# Fitting an antibody to a helical surface of FliS

Oily side chains are best hidden from water, while charged ones are costly to bury without a partner. This site on the flagellar export chaperone FliS, from Hyphomicrobiales, presents both at once: leucines and isoleucines lie among glutamates, aspartates and asparagines on a mostly helical surface.

Target sequence: MFYEQARRSYENQETNFVEQTEDQHEIVRLILKELRKHLTIIVSDREIELSEQARHYSKAFTALHLLLSSIDTEKGGEISENLVTLYLYIQQQLIDGRTREEFTGDKNIVNIVADLLEAWENIR

The binder is an antibody Fv, made of heavy and light variable domains.

Starting sequences: VH: QVQLVQSGAEVKKPGASVKVSCKASGYLFLLFAANWVRQAPGQGLEWMGEIDFSRGNTYYDEKFQGRVTMTRDTSISTAYMELSRLRSDDTAVYYCARSWKYIPLGFQYWGQGTTVTVSS VL: DIQMTQSPSFLSASVGDRVTITCRASQSISSYLAWYQQKPEKAPKRLIYKASTLQSGVPSRFSGSGSGTEFTLTISSLQPEDFATYYCQQDESYPYTFGQGTKLEIK

Predicted starting complex, target first:
């Protein structure tokens, strides 16, 4: 539900430049918060049902897809290259670390998103 | 365009301390760490330690534990390495290098190096 | 500490030669290995990271391979600008140790 709303808002960016810029920054911030939420559950030691595990992975992959889709690699320079590097790293850790029982990838992916959220506020 | 600019050459006597600075440019510096690597004349590369920009957490190679202090000032995107109780075998070029804090991709960006000479 | 051992320590070769430098880790580092080129009085330059990924802007004659404990840097056809010292480095765990270096000289 949340990701569908964010996707629609992102795809319908026909507003004026000021409103569009503020909406994009807020949309990315919200997606990063959702990503952090689901990653936190994925890397935890808590036992969760397989159907709930699958939901959290699905939400995390959707968030990463939206974040990657938002990047203009031709115009973005170093900041875009850095964001792609981060998002692809997190994505690969989710792919490689997923098991039926527990996440075996780099648990610092939560810290990556937390630090990115802090840095994102300074880009405004 | 990422640049790491280090402070100038230093000449020190045994027993003194030296503090080398490394100013980093670029975006998202909170996601990176500064690494310090030294190279004695005619010798190989020797990793000394790491400090992350966001929290200032440090890891020192055991060889330098007790003599090295790494700090940073996020307001000017600058890392510092201080080496105390200098000996003649601390004569080397000291490099700073930037790594990702959490992603092991080696060191893409290096400073120009700072020559420290320790002589009596 | 993970010890990194390069071989050979010195290599003499001619322009156009294919050369291979190896790096062995004292324990598994998965694929967390980088290769650097260093010319006299210059900072090292990253050529390869994650064992086999070529840095953007590095000529395709450079390639890396390996995983676990054994890694190889290959230069397929030496050019005059390739005569330098080469280092491997692991970044799987602290301390991030370097190999002792391989000096590649003109024959």
């Amino acid at each position: 539900m949340f990701y569908e709303q964010a996707r629609r808002s992102y795809e319908n960016q026909e507003t004026n430049f000021v409103e569009q810029t503020e909406d994009q920054h807020e949309i990315v911030r919200l997606i990063l918060k959702e990503l952090r939420k689901h990653l936190t559950i994925i890397v935890s030691d808590r036992e969760i049902e397989l159907s709930e595990q699958a939901r959290h992975y699905s939400k995390a992959f959707t968030a990463l897809h939206l974040l990657l889709s938002s990047i203009d690699t031709e115009k973005g320079g170093e900041i875009s290259e850095n964001l792609v590097t981060l998002y692809l790293y997190i994505q690969q850790q989710l792919i490689d670390g997923r098991t039926r029982e527990e996440f075996t990838g780099d648990k610092n992916i939560v810290n990556i998103v937390a630090d990115l959220l802090e840095a994102w506020e300074n880009i405004r | 365009q990422v640049q790491l600019v280090q402070s100038g050459a230093e000449v020190k006597k045994p027993g003194a301390s030296v503090k080398v600075s490394c100013k980093a440019s670029g975006y998202l510096f909170l996601l990176f760490a500064a690494n310090w690597v030294r190279q004695a004349p005619g010798q190989g590369l020797e990793w000394m330690g790491e400090i992350d920009f966001s929290r200032g957490n440090t890891y020192y190679d055991e060889k330098f534990q007790g003599r090295v202090t790494m700090t940073r000032d996020t307001s000017i995107s600058t890392a510092y390495m201080e080496l105390s109780r200098l000996r003649s075998d601390d004569t080397a070029v000291y490099y700073c290098a930037r790594s990702w804090k959490y992603i092991p991709l080696g060191f893409q960006y290096w400073g120009q190096g700072t020559t420290v000479t320790v002589s009596s | 500490d993970i010890q990194m051992t390069q071989s050979p320590s010195f290599l003499s070769a001619s322009v156009g030669d294919r050369v291979t430098i190896t790096c062995r880790a004292s324990q598994s580092i998965s694929s967390y290995l980088a290769w650097y080129q260093q010319k006299p009085e210059k900072a090292p330059k990253r050529l390869i990271y994650k064992a086999s990924t070529l840095q953007s802007g590095v000529p395709s004659r450079f390639s890396g391979s390996g995983s676990g404990t054994e890694f190889t840097l290959t230069i397929s056809s030496l050019q005059p600008e390739d005569f330098a010292t080469y280092y491997c480095q692991q970044d799987e765990s602290y301390p991030y140790t370097f190999g002792q270096g391989t000096k590649l000289e003109i024959k």

All structures and outcomes here come from computed predictions of the interface, not from measurements. Antibody residues are marked heavy or light and numbered sequentially along each chain. Each variant is made from, and compared with, the best design so far, called the reference.

## Variant 1

The starting design has no reliable modelled position on FliS, so its contacts are unknown. Does heavy Ala33→Thr + Ser54→Lys + Trp100→Phe weaken the interaction?

No, the predicted interaction tightens, and this variant becomes the reference. Heavy Lys54, in CDR-H2, forms salt bridges with target Asp115 and Glu118. Heavy Phe100, in CDR-H3, rests against target Asn82, Thr85 and Leu86, while heavy Thr33, in CDR-H1, makes no lasting contact. A positive charge beside two carboxylates plausibly helps, but no single mutation can be credited.

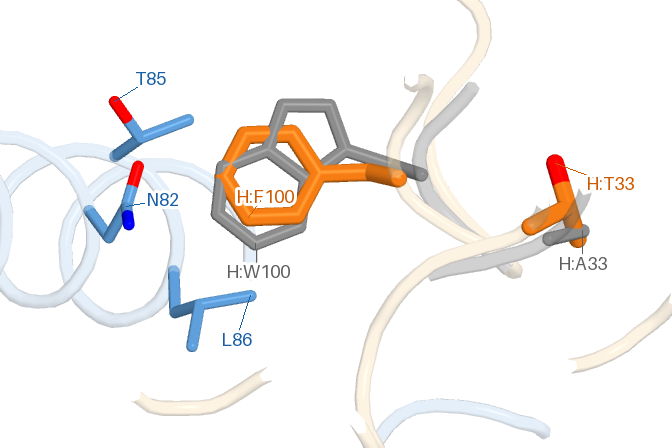
Heavy Trp100→Phe + Ala33→Thr, with old side chains in gray, new ones in orange, and target Asn82, Thr85 and Leu86 in blue. Only one of the repeated predictions is pictured each time, with dashes for its possible hydrogen bonds; some don't hold up in repeat predictions, and the text doesn't count them.

## Variant 2

Light Glu92, in CDR-L3, has no stable contact with FliS. What is the expected effect of light Glu92→Asp on binding?

It is expected to diminish binding greatly, so the reference stays. The antibody can no longer be placed reliably. Aspartate keeps the charge and is only one methylene shorter, and the contacts do not explain the loss.

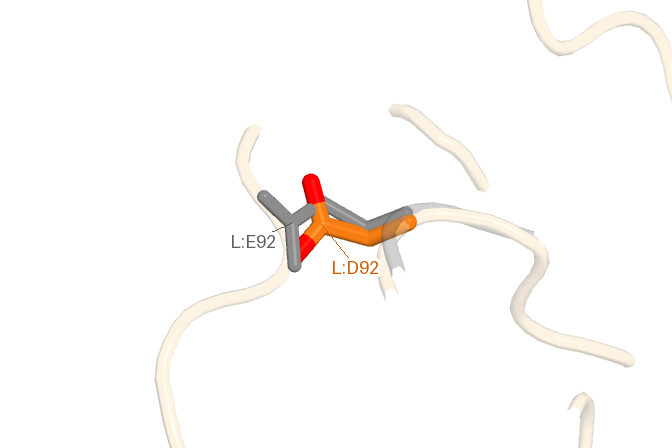
Light Glu92→Asp, with no target residue near enough to draw.

## Variant 3

Heavy Leu105, in CDR-H3, only grazes target Thr85. How would you rate heavy Leu105→Val as a change to binding?

It is predicted to be harmful and is not kept. The model finds no dependable arrangement of the complex. So faint a contact seems an insufficient explanation, and valine, which branches next to the backbone, may instead alter the loop's shape.

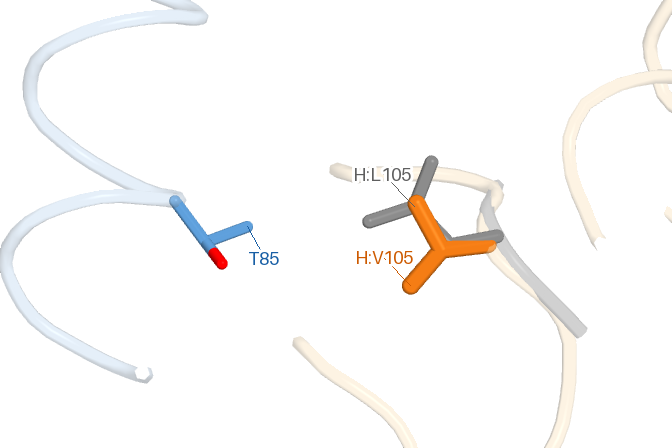
Heavy Leu105→Val beside target Thr85.

## Variant 4

Neither heavy Asp52, in CDR-H2, nor heavy Phe107, in CDR-H3, touches FliS consistently. Is binding lost with heavy Asp52→Thr + Phe107→Met?

Yes, predicted binding declines, and the reference stands. The antibody's placement becomes uncertain. Either mutation might disturb the support of a binding loop, but this variant cannot separate them.

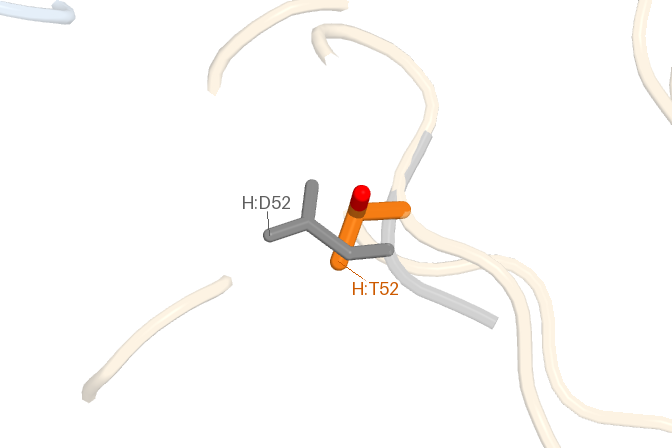
Heavy Asp52→Thr, with no target residue within drawing range.

## Variant 5

Light Gln55, in CDR-L2, has no regular partner on FliS. What happens to binding when the antibody carries light Gln55→His?

Modelled binding deteriorates, and the mutation is dropped. No convincing complex emerges. A flexible amide has become a ring, but no lost contact accounts for the result.

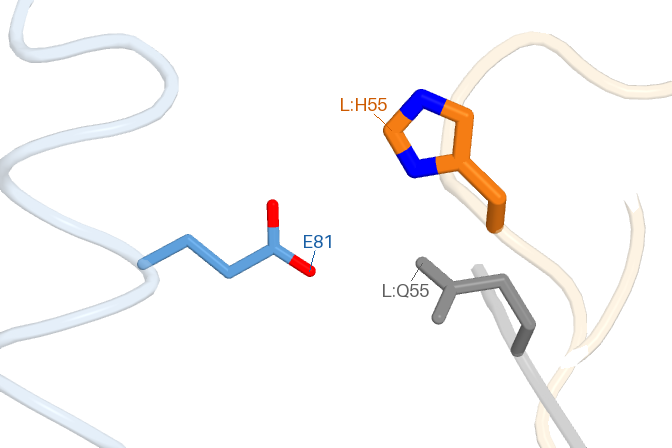
Light Gln55→His near target Glu81.

## Variant 6

Suppose heavy Asp52→Thr is introduced alone, replacing an aspartate that makes no lasting contact with FliS. What happens to binding?

Predicted binding decreases sharply, and the reference is unchanged. Again the antibody has no trustworthy placement, so this mutation is damaging by itself in this background. The aspartate may help organize CDR-H2, although the target contacts cannot show that.

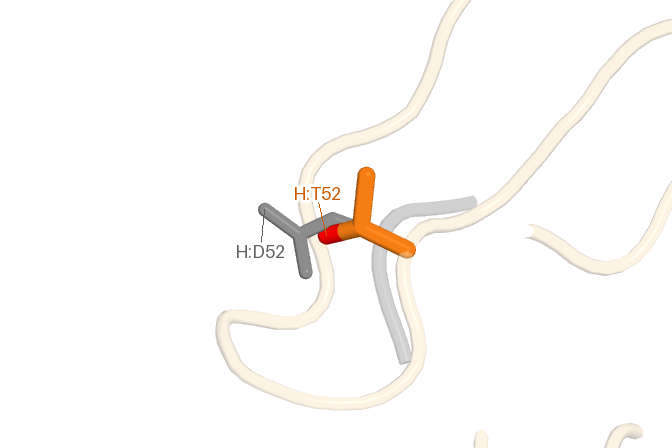
Heavy Asp52→Thr, with no target residue close enough to appear.

## Variant 7

Heavy Phe100 lies against target Asn82, Thr85 and Leu86. Does heavy Phe100→Thr weaken the interaction?

Yes, the computed interaction is much weaker, and phenylalanine stays. The variant has no well-defined position on FliS. An aromatic ring can cover Leu86 and its neighbours across a turn of the target helix, whereas threonine is probably too small and polar.

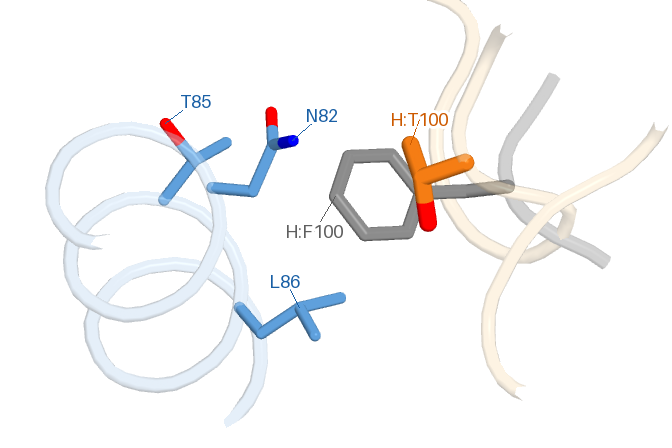
Heavy Phe100→Thr with target Asn82, Thr85 and Leu86.

## Variant 8

Heavy Arg55, in CDR-H2, just brushes target Asp115. In brief, what effect should heavy Arg55→Glu have?

It is expected to enhance binding, and the variant becomes the reference. Heavy Glu55 has no steady partner on FliS, but heavy Lys54 now presses against target Asp115, and heavy Tyr109 against target Glu78. A gain from adding an acid near an acidic surface is surprising. Perhaps removing a neighbouring positive charge lets the lysine settle better.

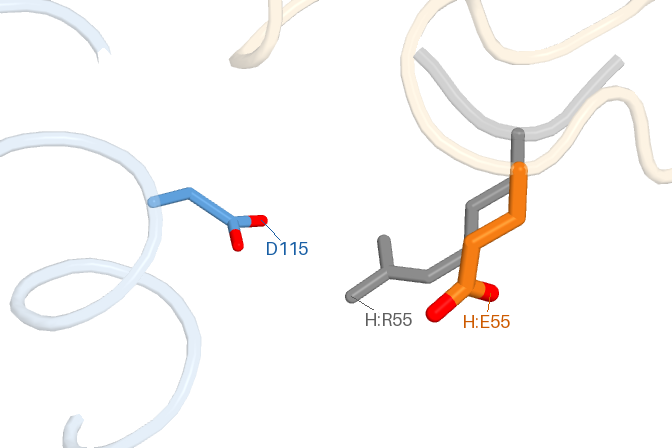
Heavy Arg55→Glu near target Asp115.

## Variant 9

Heavy Asp52 still makes no consistent contact with FliS. How does heavy Asp52→Thr rate in the present reference?

It is predicted to be beneficial and is carried forward. Heavy Thr52 makes no lasting contact either, but heavy Lys101 gains a salt bridge with target Asp115. Heavy Lys54 loses its close packing on that aspartate, and heavy Glu55 brings a like charge near it.

Only heavy Arg55→Glu separates this design from variant 6. One inference is that heavy Asp52 suits a positive neighbour at position 55 but repels a negative one.

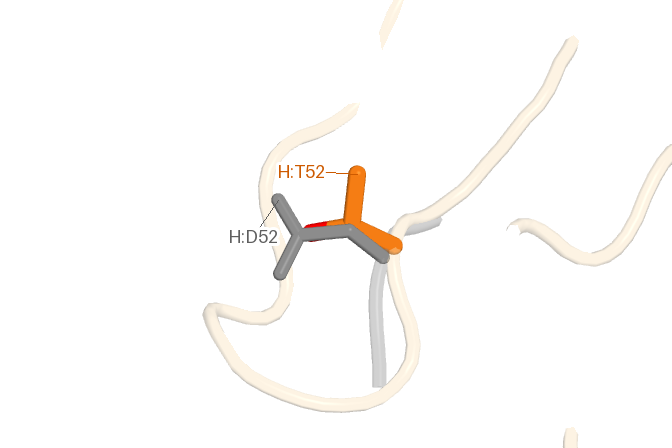
Heavy Asp52→Thr, with no target residue close enough to show.

## Variant 10

Heavy Thr33 has no stable target contact, while heavy Tyr102, in CDR-H3, sits against target Asn108, Asn111 and Ile112. Is binding lost with heavy Thr33→Ala + Tyr102→Arg?

Yes, predicted binding declines steeply, and neither mutation is kept. The complex cannot be modelled with confidence. Arginine may be a poor substitute for a flat ring on this uncharged patch, though losing the threonine could also matter.

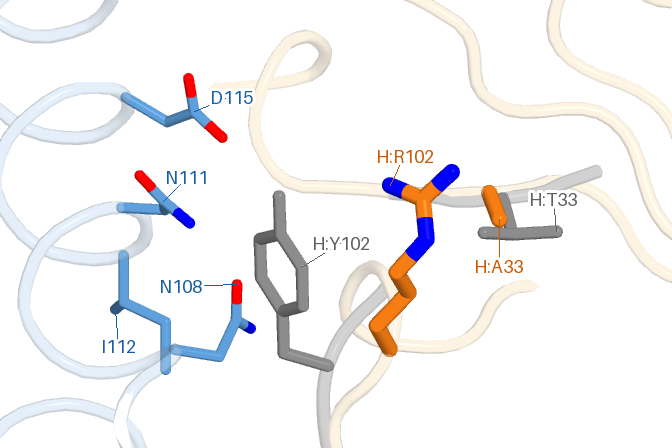
Heavy Tyr102→Arg + Thr33→Ala with target Asn108, Asn111, Ile112 and Asp115.

## Variant 11

Heavy Tyr27, in CDR-H1, leans on target Ile79. What happens to binding with heavy Tyr27→Ser?

Predicted binding stays about level, and the reference keeps its tyrosine. Heavy Ser27 still touches target Ile79 and adds hydrogen bonding to target Glu78, including through the backbone. These polar contacts may offset the loss of the ring.

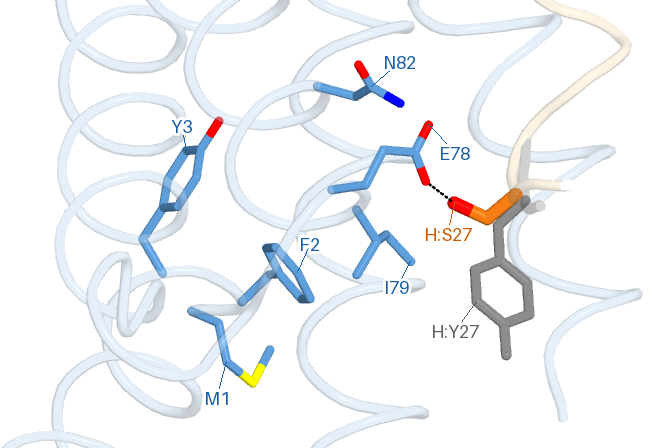
Heavy Tyr27→Ser with nearby target residues, including Glu78, Ile79 and Asn82.

## Variant 12

Heavy Phe29, in CDR-H1, makes no regular target contact, and heavy Phe100 covers target Asn82, Thr85 and Leu86. If heavy Phe29→Ile + Phe100→Trp is introduced, what happens to binding?

Computed binding increases, making this the reference. Heavy Trp100 covers the same three residues, and heavy Ile29 has no steady target partner. Heavy Tyr27 gains a backbone hydrogen bond to target Glu78, and heavy Leu30 now meets target Ala119. Packing is lost between heavy Leu28 and target Leu83, and between heavy Tyr109 and target Glu78.

The gain could reflect a reseated CDR-H1, the larger ring, or both. Tryptophan's return also suggests that its removal is not what helps variant 1.

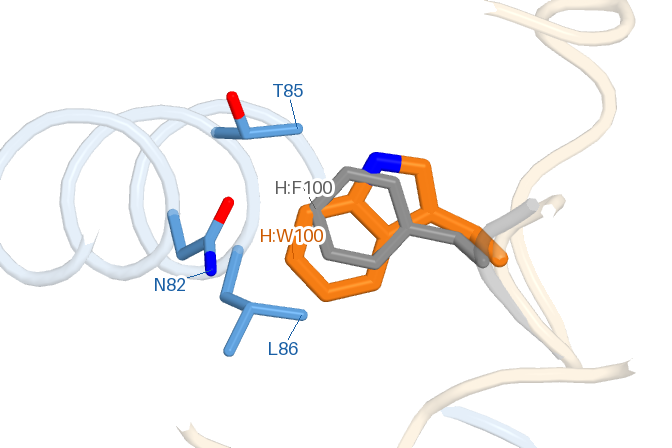
Heavy Phe100→Trp with target Asn82, Thr85 and Leu86.

## Variant 13

Heavy Leu31, in CDR-H1, nestles against target Ile112, Asp115 and Leu116. Does heavy Leu31→Ile weaken the interaction?

Yes, the predicted interaction weakens severely, and leucine is retained. No reliable binding arrangement remains. The two side chains have the same atoms but branch differently, so this spot appears to select for shape as well as hydrophobicity.

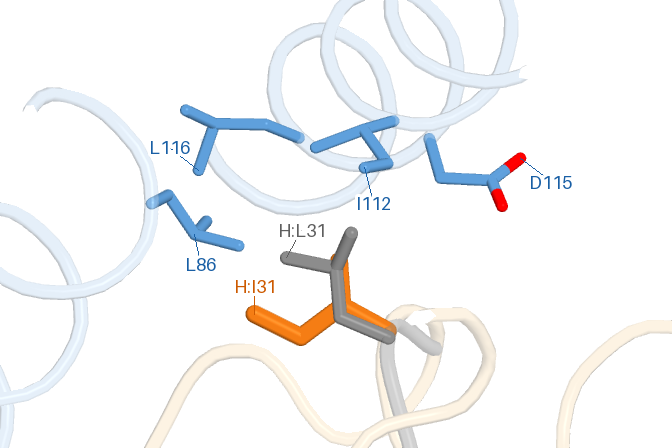
Heavy Leu31→Ile among target Leu86, Ile112, Asp115 and Leu116.

## Variant 14

Heavy Phe53, in CDR-H2, has no lasting target contact. Heavy Lys54 pairs with target Asp115 and Glu118, and heavy Tyr102 rests on target Asn108, Asn111 and Ile112. What is the expected effect of heavy Phe53→Tyr + Lys54→Ser + Tyr102→Arg?

It is expected to diminish binding greatly, so the reference holds. The antibody's position becomes unclear. Serine cannot replace the lysine's salt bridges, and heavy Tyr102→Arg again accompanies a large loss. Both are plausible causes, but neither is tested alone.

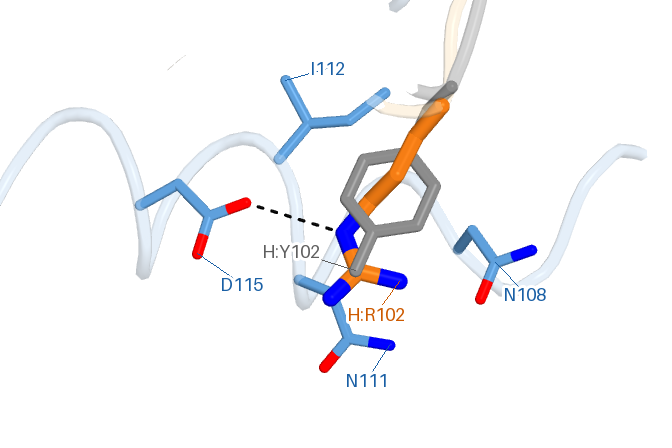
Heavy Tyr102→Arg with target Asn108, Asn111, Ile112 and Asp115.

## Variant 15

Light Glu92 still lacks a consistent partner on FliS. How would you rate light Glu92→Asp now?

It is predicted to be roughly neutral and is not adopted. Light Asp92 makes no steady target contact either. The contrast with variant 2 suggests that the intervening heavy-chain mutations make the modelled complex less sensitive to this change.

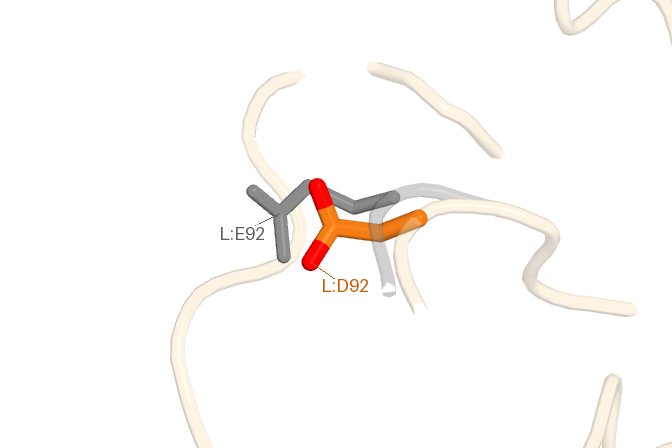
Light Glu92→Asp, with no target residue in drawing range.

## Variant 16

In CDR-H1, heavy Leu28 touches target Leu116 and Ile123, and heavy Leu30 touches target Glu118 and Ala119. Heavy Trp100 covers target Asn82, Thr85 and Leu86. Is binding lost with heavy Leu28→Trp + Leu30→Ile + Trp100→Ser?

Yes, modelled binding declines, and the reference stays. Heavy Trp28 reaches target Ile79, Leu83, Ala119, Trp120 and Ile123, and heavy Ile30 keeps the leucine's partners, but heavy Ser100 has no stable contact. Heavy Phe32 picks up target Asn82, while heavy Tyr102 adds packing on target Leu86 and a hydrogen bond to Asp115. However, heavy Tyr27 loses target Glu78 and Ile79, and heavy Leu31 loses target Ile112.

The new contacts apparently fail to compensate. The missing ring at heavy position 100 or a displaced CDR-H1 could be responsible.

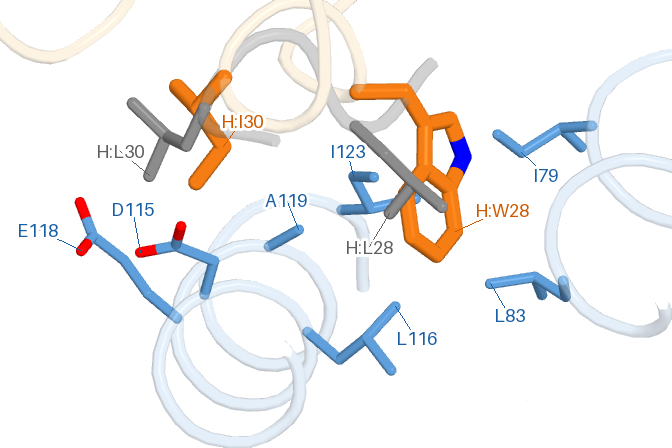
Heavy Leu28→Trp + Leu30→Ile with target residues including Ile79, Leu83, Leu116, Glu118, Ala119 and Ile123.

## The resulting design

Variant 12 is the best overall, with a confidently modelled interface and far better predicted binding than the start. It carries heavy Phe29→Ile + Ala33→Thr + Asp52→Thr + Ser54→Lys + Arg55→Glu, and its light chain is unchanged.

Final sequences: VH: QVQLVQSGAEVKKPGASVKVSCKASGYLILLFTANWVRQAPGQGLEWMGEITFKEGNTYYDEKFQGRVTMTRDTSISTAYMELSRLRSDDTAVYYCARSWKYIPLGFQYWGQGTTVTVSS VL: DIQMTQSPSFLSASVGDRVTITCRASQSISSYLAWYQQKPEKAPKRLIYKASTLQSGVPSRFSGSGSGTEFTLTISSLQPEDFATYYCQQDESYPYTFGQGTKLEIK

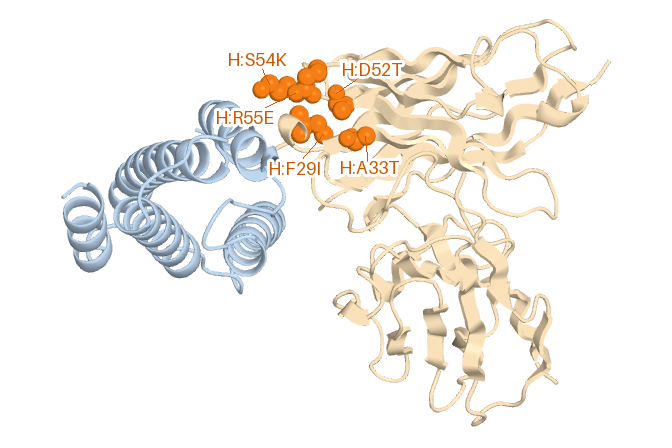
The whole final complex, with FliS in pale blue, the antibody in pale orange, and side chains that differ from the start as orange spheres.

## What FliS wants from a binder

The predictions favor a heavy-chain interface that combines fitted hydrophobic packing with well-placed positive charges. Heavy position 31 prefers leucine against target Ile112, Asp115 and Leu116. Heavy position 100 prefers an aromatic ring, phenylalanine or tryptophan, over target Asn82, Thr85 and Leu86. Heavy Tyr102 also seems worth keeping, although that evidence comes from combined mutations. Heavy Leu28, Leu30 and Ile103 extend the packing, while heavy position 27 accepts tyrosine or serine.

In the best model, heavy Lys54 pairs with target Asp115 and Glu118, heavy Lys101 with target Asp115, and heavy Arg98 with target Glu78. Positive charge is not favored everywhere: heavy position 55 does better with glutamate than arginine, and heavy Thr52 helps only once that glutamate is present.

The predictions disfavor small polar residues at heavy position 100, isoleucine at heavy 31, valine at heavy 105, histidine at light 55, and the combinations containing heavy Arg102. They also favor retesting a mutation when its background changes, even at a position with no steady contact with FliS.